Interviewer: The target is a phage integrase from Hyphomicrobiales, possibly just one domain of it.

Its sequence is: MENRHPMRSDDFSRYVVKHPASGIYRYYRRVPTVVAHLDKRAHVKKSLKTKDLKTALERAEQVHEAAENFWRALLAGNNNEHAFARY

The binder, a nanobody, starts as: QVQLQESGGGLVQAGGSLRLSCAASGNTSSIAIMGWYRQAPGKERELVASITTGGLTNYADSVKGRFTISRDNAKNTVYLQMNSLKPEDTAVYYCAALNYKNLFSDGGPDDPYDYWGQGTQVTVSS

Modelled complex:
Amino acid sequence: MENRHPMRSDDFSRYVVKHPASGIYRYYRRVPTVVAHLDKRAHVKKSLKTKDLKTALERAEQVHEAAENFWRALLAGNNNEHAFARY
Amino acid sequence: QVQLQESGGGLVQAGGSLRLSCAASGNTSSIAIMGWYRQAPGKERELVASITTGGLTNYADSVKGRFTISRDNAKNTVYLQMNSLKPEDTAVYYCAALNYKNLFSDGGPDDPYDYWGQGTQVTVSS
């Protein structure tokens, strides 16, 4: 029973990590435990293609929403056959 | 496979407006983010605007307040309304789409988007 989805936290900014050599930001996080049985990657990362923190956060919010939707669809398919199938 | 078809480019006077369209076809349910990039001669390709399937938008600072990205879910089409155009907006504009499958590359190369259109020229004359 999921009274809450752990991926709906508003603090996605904690996943925004700066590459120290290049200054390019990336979205980096561990695959949430709740979906680890469906998504076997240990961590996920996506370059945000910018050295500007404000821009990085705006892009990260989009990546975060996409990731949460993807994992939510996986859980829904496992429970009731409505998921994005072919990820 | 996803195919992207841009339209709406052309020549316009400074201060004018254009509306670009990008129609997606093929496996469109797999698309997580769509957007517009532009590339002027001798410059790197840059993100202009992007939109998620949930409607969350993002804009480059240089276009905020002048450009609006939107989507029509029924047509799998995104639009870029470009107002108050400046000569600096002159570029080839590319539609791009990111597949959920490639949202993340664990240890892979750092690629922004999986699918790209052919590009449409926008020229803003003074």

Where is the site?

Designer: It spans a strand and loop around target V44 to K49, and a helical stretch from K54 to A73. Numbering is sequential along each chain, with no antibody scheme. Every structure and effect on binding here is computed, and none is measured.

Interviewer: Say what K to S at position 101 of the binder does to the interaction.

Designer: Nothing notable; the predicted interaction holds. This CDR3 lysine only grazes target Y87, and serine only grazes target F84, so there seems little to gain or lose. The starting sequence remains the best design so far.

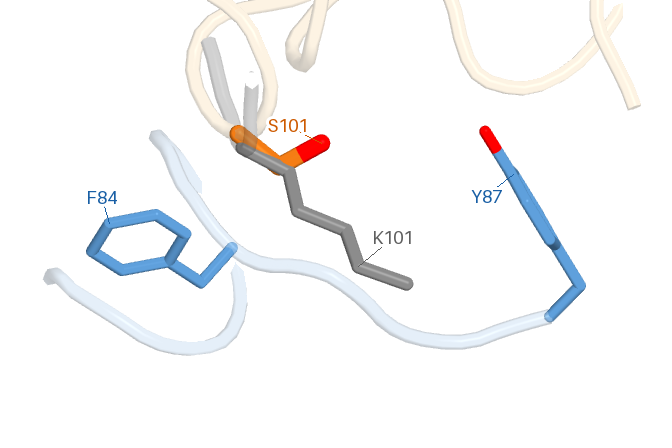
K to S at position 101 with target F84 and Y87; close-ups show old side chains in gray, new ones in orange and target residues in blue. These views use one predicted model apiece and draw its polar contacts as dashes; the discussion ignores those that don't recur across predictions.

Interviewer: Does L to Y at position 103 make it bind better?

Designer: No, it is predicted to bind far worse. This CDR3 leucine rests against target V63, A66 and A67, a nonpolar patch on the helix. With tyrosine, no reliable pose emerges, perhaps because the larger ring and its hydroxyl don't fit there. Leucine stays.

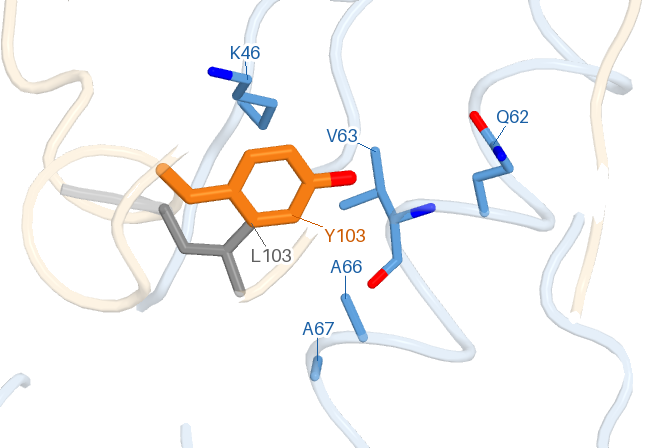
L to Y at position 103, with target V63, A66 and A67.

Interviewer: Should I expect G to P at position 54 to leave binding intact, or change it?

Designer: Expect a change for the worse. The backbone of this CDR2 glycine hydrogen-bonds to target E65. Proline has no backbone NH and restricts how a loop bends, which could explain it, though the variant's placement is uncertain. The swap is dropped.

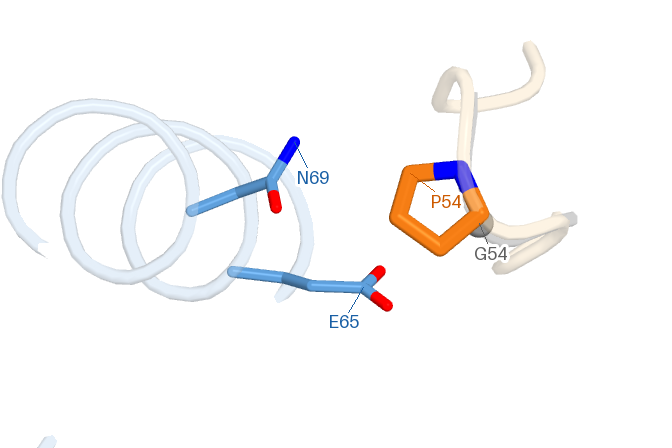
G to P at position 54, with target E65 and N69.

Interviewer: Will P to Y at position 112 let the binder engage more strongly?

Designer: Yes, more strongly, as modelled. In CDR3, proline makes a backbone hydrogen bond to target K46 and touches K49. Tyrosine lies against target K46, L48, K49 and R59, reaching from strand to helix. Its broad ring probably suits the leucine and the long carbon stems of those basic residues.

Elsewhere, binder I33 meets target V63 and binder P109 gains a backbone hydrogen bond to target K49. Binder G54, K64 and L103 lose their links to target E65, E58 and A67, respectively. This becomes the best design so far.

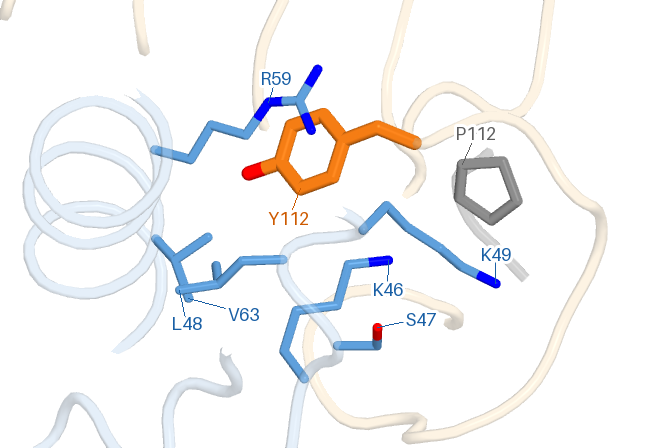
P to Y at position 112, with target K46, L48, K49 and R59.

Interviewer: Is complex formation favored by G to A at positions 54 and 55, N to R at 58 and D to N at 111 together?

Designer: Disfavored, in the prediction. In CDR2, binder N58 already touches target E58; arginine adds a salt bridge to it and reaches target Q62. Binder A54 settles against target E65, while positions 55 and 111 lose their faint contacts. Binder I33 leaves target V63, and a backbone bond to target K49 passes from binder P109 to G108. No single swap can be blamed, but a new salt bridge evidently guarantees nothing. None is kept.

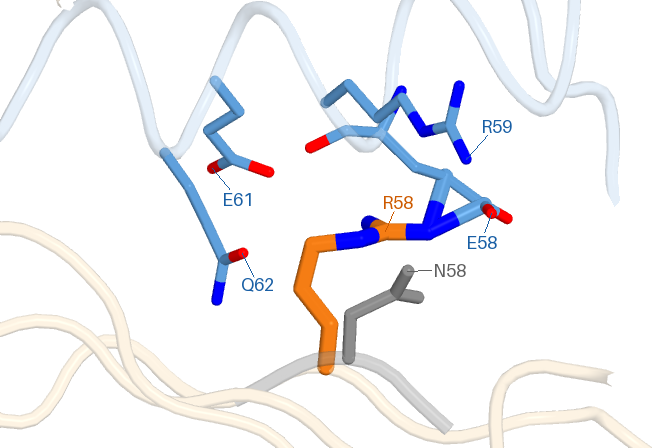
N to R at position 58, with target E58 and Q62.

Interviewer: Say what L to K at position 56 with D to F at 111 does to the interaction.

Designer: It greatly loosens the predicted interaction. L56 in CDR2 lies across target E61, Q62 and E65. Lysine keeps the backbone bond to Q62 and forms a salt bridge with E61, but stops packing against Q62 and brings its positive charge near target R8. F111 in CDR3 finds no lasting partner, and binder D61 loses its salt bridge to target K54. Repulsion and lost packing may contribute, though the swaps aren't separated. Both are dropped.

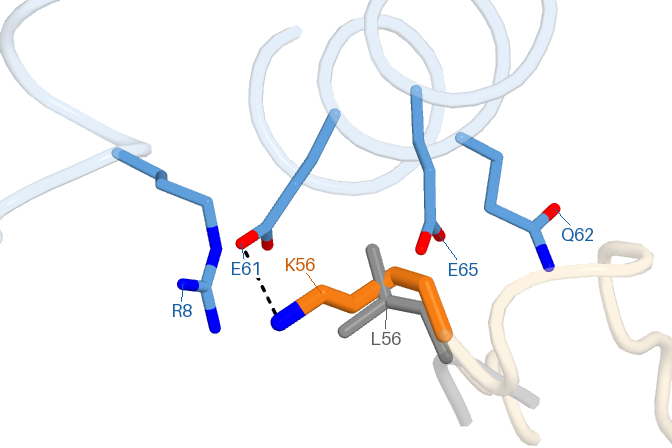
L to K at position 56, with target R8, E61, Q62 and E65.

Interviewer: Does L to E at position 103 improve binding?

Designer: No, predicted binding is far worse. Leucine covers target V63 and A66 at this stage, and the glutamate variant has no dependable pose. Burying a charge against that nonpolar surface is probably costly. Leucine stays.

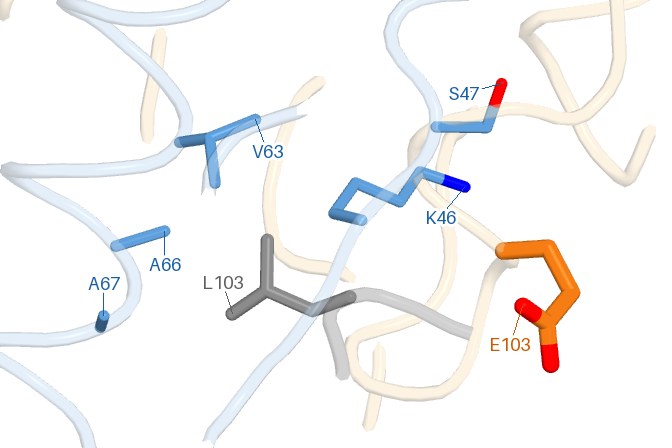
L to E at position 103, laid onto the earlier design's pose, with target V63, A66 and A67.

Interviewer: Should I expect S to R at position 30 with G to H at 108 to change binding?

Designer: Yes, expect a change for the better. In CDR3, G108 only brushes target K49, whereas H108 makes a backbone hydrogen bond to it. Binder D106 also moves its contact from target K45 to S47. Position 30, in CDR1, has no steady contact before or after. The loop may be better seated, but this step doesn't isolate either swap. Both enter the best design so far.

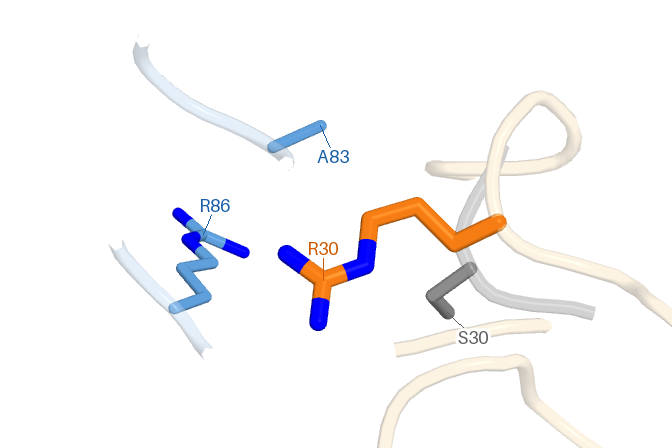
S to R at position 30, with target A83 and R86.

Interviewer: Will T to M at position 53, Y to E at 100, K to S at 101 and H to S at 108 let it engage more strongly?

Designer: Yes, the prediction is for stronger engagement. M53 in CDR2 and S101 in CDR3 give up marginal contacts. Binder E100 still touches target F70 but loses the tyrosine's contact with A66. Binder S108 keeps the backbone bond to target K49, so that bond doesn't need histidine.

The added contacts lie elsewhere: binder S105 makes a backbone hydrogen bond to target K46, and binder Y112 reaches target V63. That suggests a subtle resettling of CDR3, with no one swap earning the credit. All four carry forward.

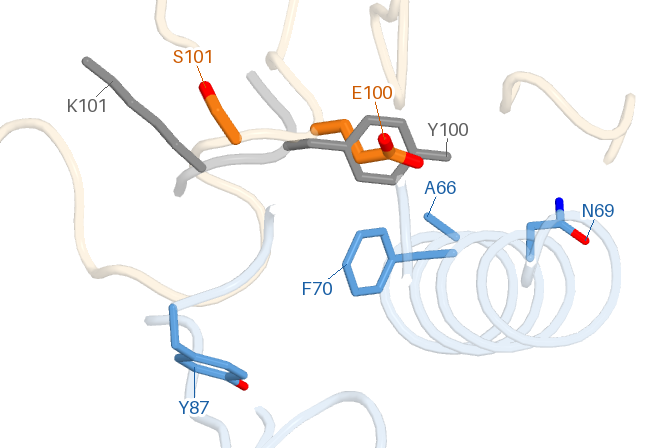
Y to E at position 100 and K to S at 101, with target A66, N69, F70 and Y87.

Interviewer: Is complex formation favored or disfavored by N to M at position 58 with S to R at 105?

Designer: Strongly disfavored, as computed. Methionine extends the CDR2 contact from target E58 to R59 and Q62. In CDR3, however, arginine loses serine's backbone bond to target K46 and merely skims K45 and K46. The binder shifts, its N102 and D106 losing hydrogen bonds to target K46 and S47. New backbone bonds from binder D110 and Y112 apparently don't make up for disturbing the hold on the strand. Neither swap is kept.

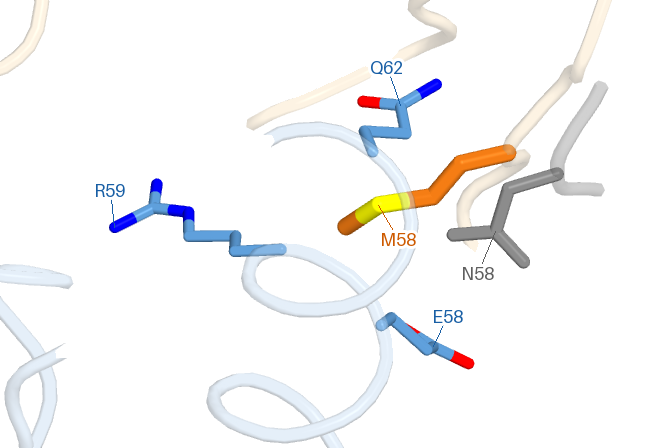
N to M at position 58, with target E58, R59 and Q62.

Interviewer: Say what L to Y at position 56 does to the interaction.

Designer: It loosens the modelled interaction. Tyrosine still lies against target E61 and E65 and adds a hydrogen bond to E61, but loses both leucine's packing and its backbone bond at target Q62. Binder S105 also loses its bond to target K46. Lysine gives up that Q62 packing too, so leucine's compact, branched shape may fit this part of the helix better. It stays.

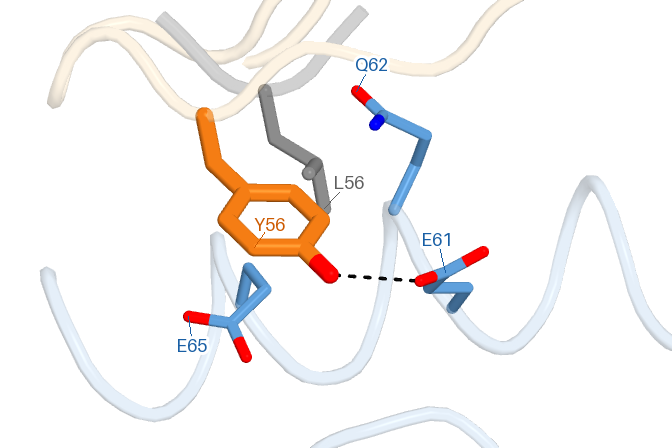
L to Y at position 56, with target E61, Q62 and E65.

Interviewer: Does P to A at position 109 make it bind better?

Designer: No, predicted binding stays about the same. This CDR3 position hydrogen-bonds to target K49 through its backbone, which alanine does too. The proline ring seems dispensable, but the best design so far is unchanged.

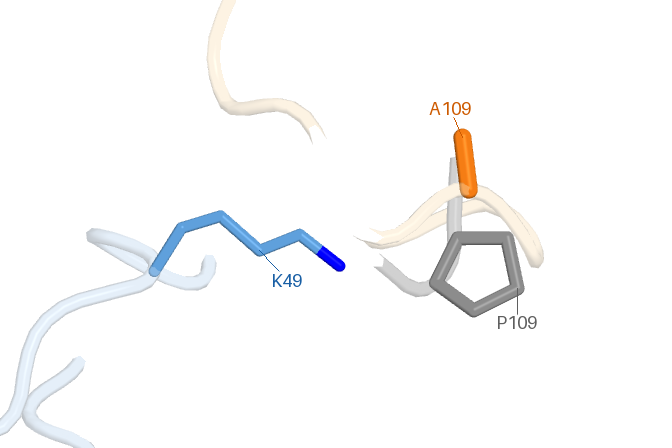
P to A at position 109, with target K49.

Interviewer: Should I expect T to L at position 57 to leave binding intact, or change it?

Designer: Expect it to stay intact. Either residue at this CDR2 position makes only glancing contact with target Q62, so the extra nonpolar surface probably has nothing to cover. Threonine is retained.

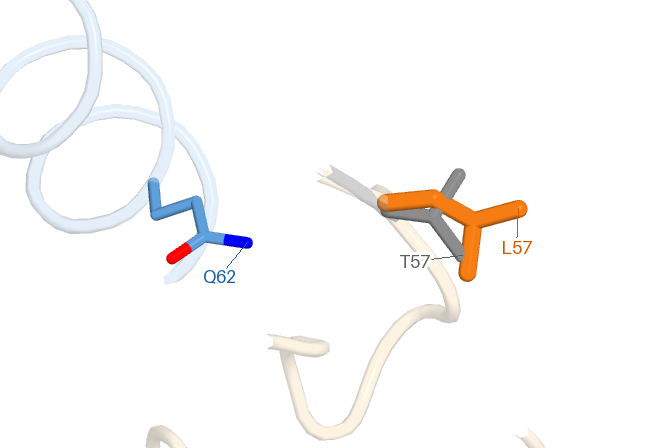
T to L at position 57, with target Q62.

Interviewer: Will P to K at position 109 let it engage more strongly?

Designer: No, about as strongly, by prediction. The backbone bond to target K49 survives even with a positive side chain, although binder D106 loses its own bond to K49. As with alanine, the backbone appears to be what counts. Proline stays.

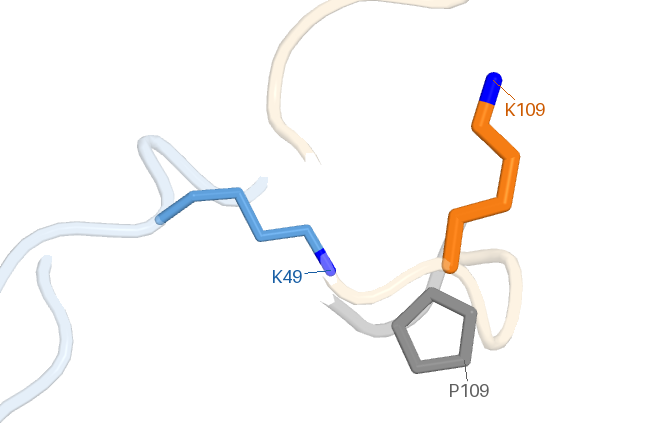
P to K at position 109, with target K49.

Interviewer: On the current design, is complex formation favored by L to Y at position 103?

Designer: It is again predicted to be heavily disfavored. Leucine sits on target V63, A66 and A67, and the tyrosine variant can't be placed with confidence. The intervening swaps seem to have made no room for the ring, so leucine remains.

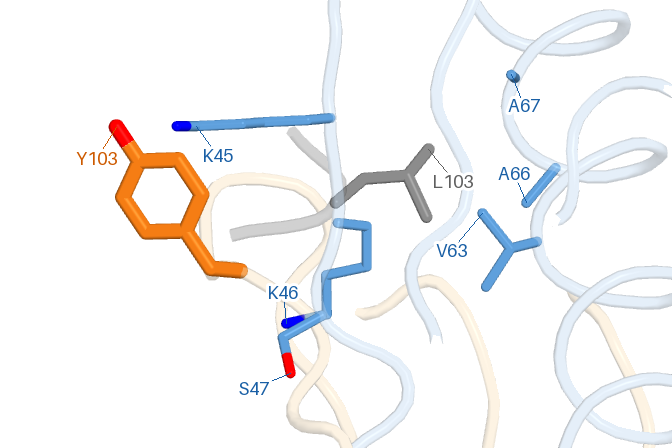
L to Y at position 103, laid onto the earlier design's pose, with target V63, A66 and A67.

Interviewer: Say what S to Q at position 50 with T to Q at 52 does to the interaction.

Designer: It sharply loosens the predicted interaction. In CDR2, S50 hydrogen-bonds to target Q62 through both backbone and side chain, while T52 touches Q62 and hydrogen-bonds to target E65. The variant has no trustworthy pose. Glutamine is also polar, but may be too long for such close quarters, and either swap could be responsible. Both are dropped.

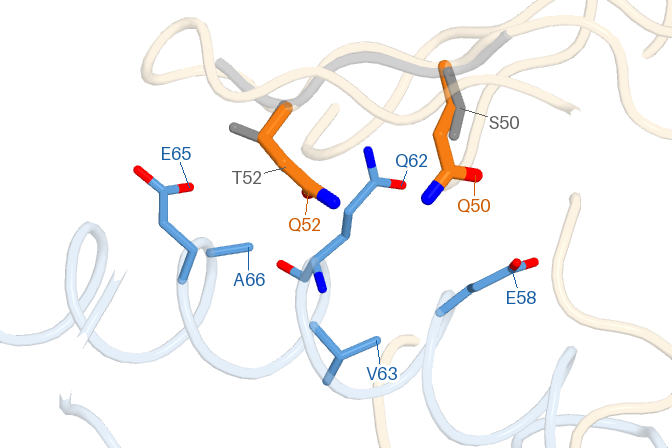
S to Q at position 50 and T to Q at 52, laid onto the earlier design's pose, with target Q62 and E65.

Interviewer: Which design comes out best overall?

Designer: The one with S to R at position 30, T to M at 53, Y to E at 100, K to S at 101, G to S at 108 and P to Y at 112. It is predicted to bind far better than the start, with a confidently modelled interface.

Its sequence is: QVQLQESGGGLVQAGGSLRLSCAASGNTSRIAIMGWYRQAPGKERELVASITMGGLTNYADSVKGRFTISRDNAKNTVYLQMNSLKPEDTAVYYCAALNESNLFSDGSPDDYYDYWGQGTQVTVSS

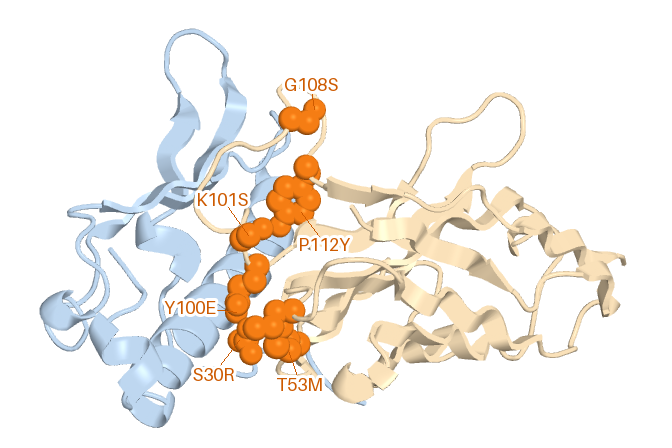
The whole final complex, with the target pale blue, the binder pale orange and side chains that differ from the start as orange spheres.

Interviewer: What does this target want from a binder?

Designer: The predictions favor a CDR3 that spans strand and helix. That means leucine at 103 on target V63, A66 and A67, and tyrosine at 112 against target K46, L48, K49, R59 and V63; that tyrosine is the only improvement traced to a single swap. Binder F104, never varied, nestles among target R41, V44, A67, F70 and W71. Backbone hydrogen bonds from binder 102, 105, 106, 108 and 109 hold target K46 and K49, with some freedom of side chain at 108 and 109.

In CDR2, they favor small polar residues at 50 and 52 and leucine at 56, gathered around target Q62 and E65. They disfavor tyrosine or glutamate at 103, proline at 54 and tyrosine at 56, along with combinations that lengthen 50 and 52 or add contacts at the cost of the existing fit.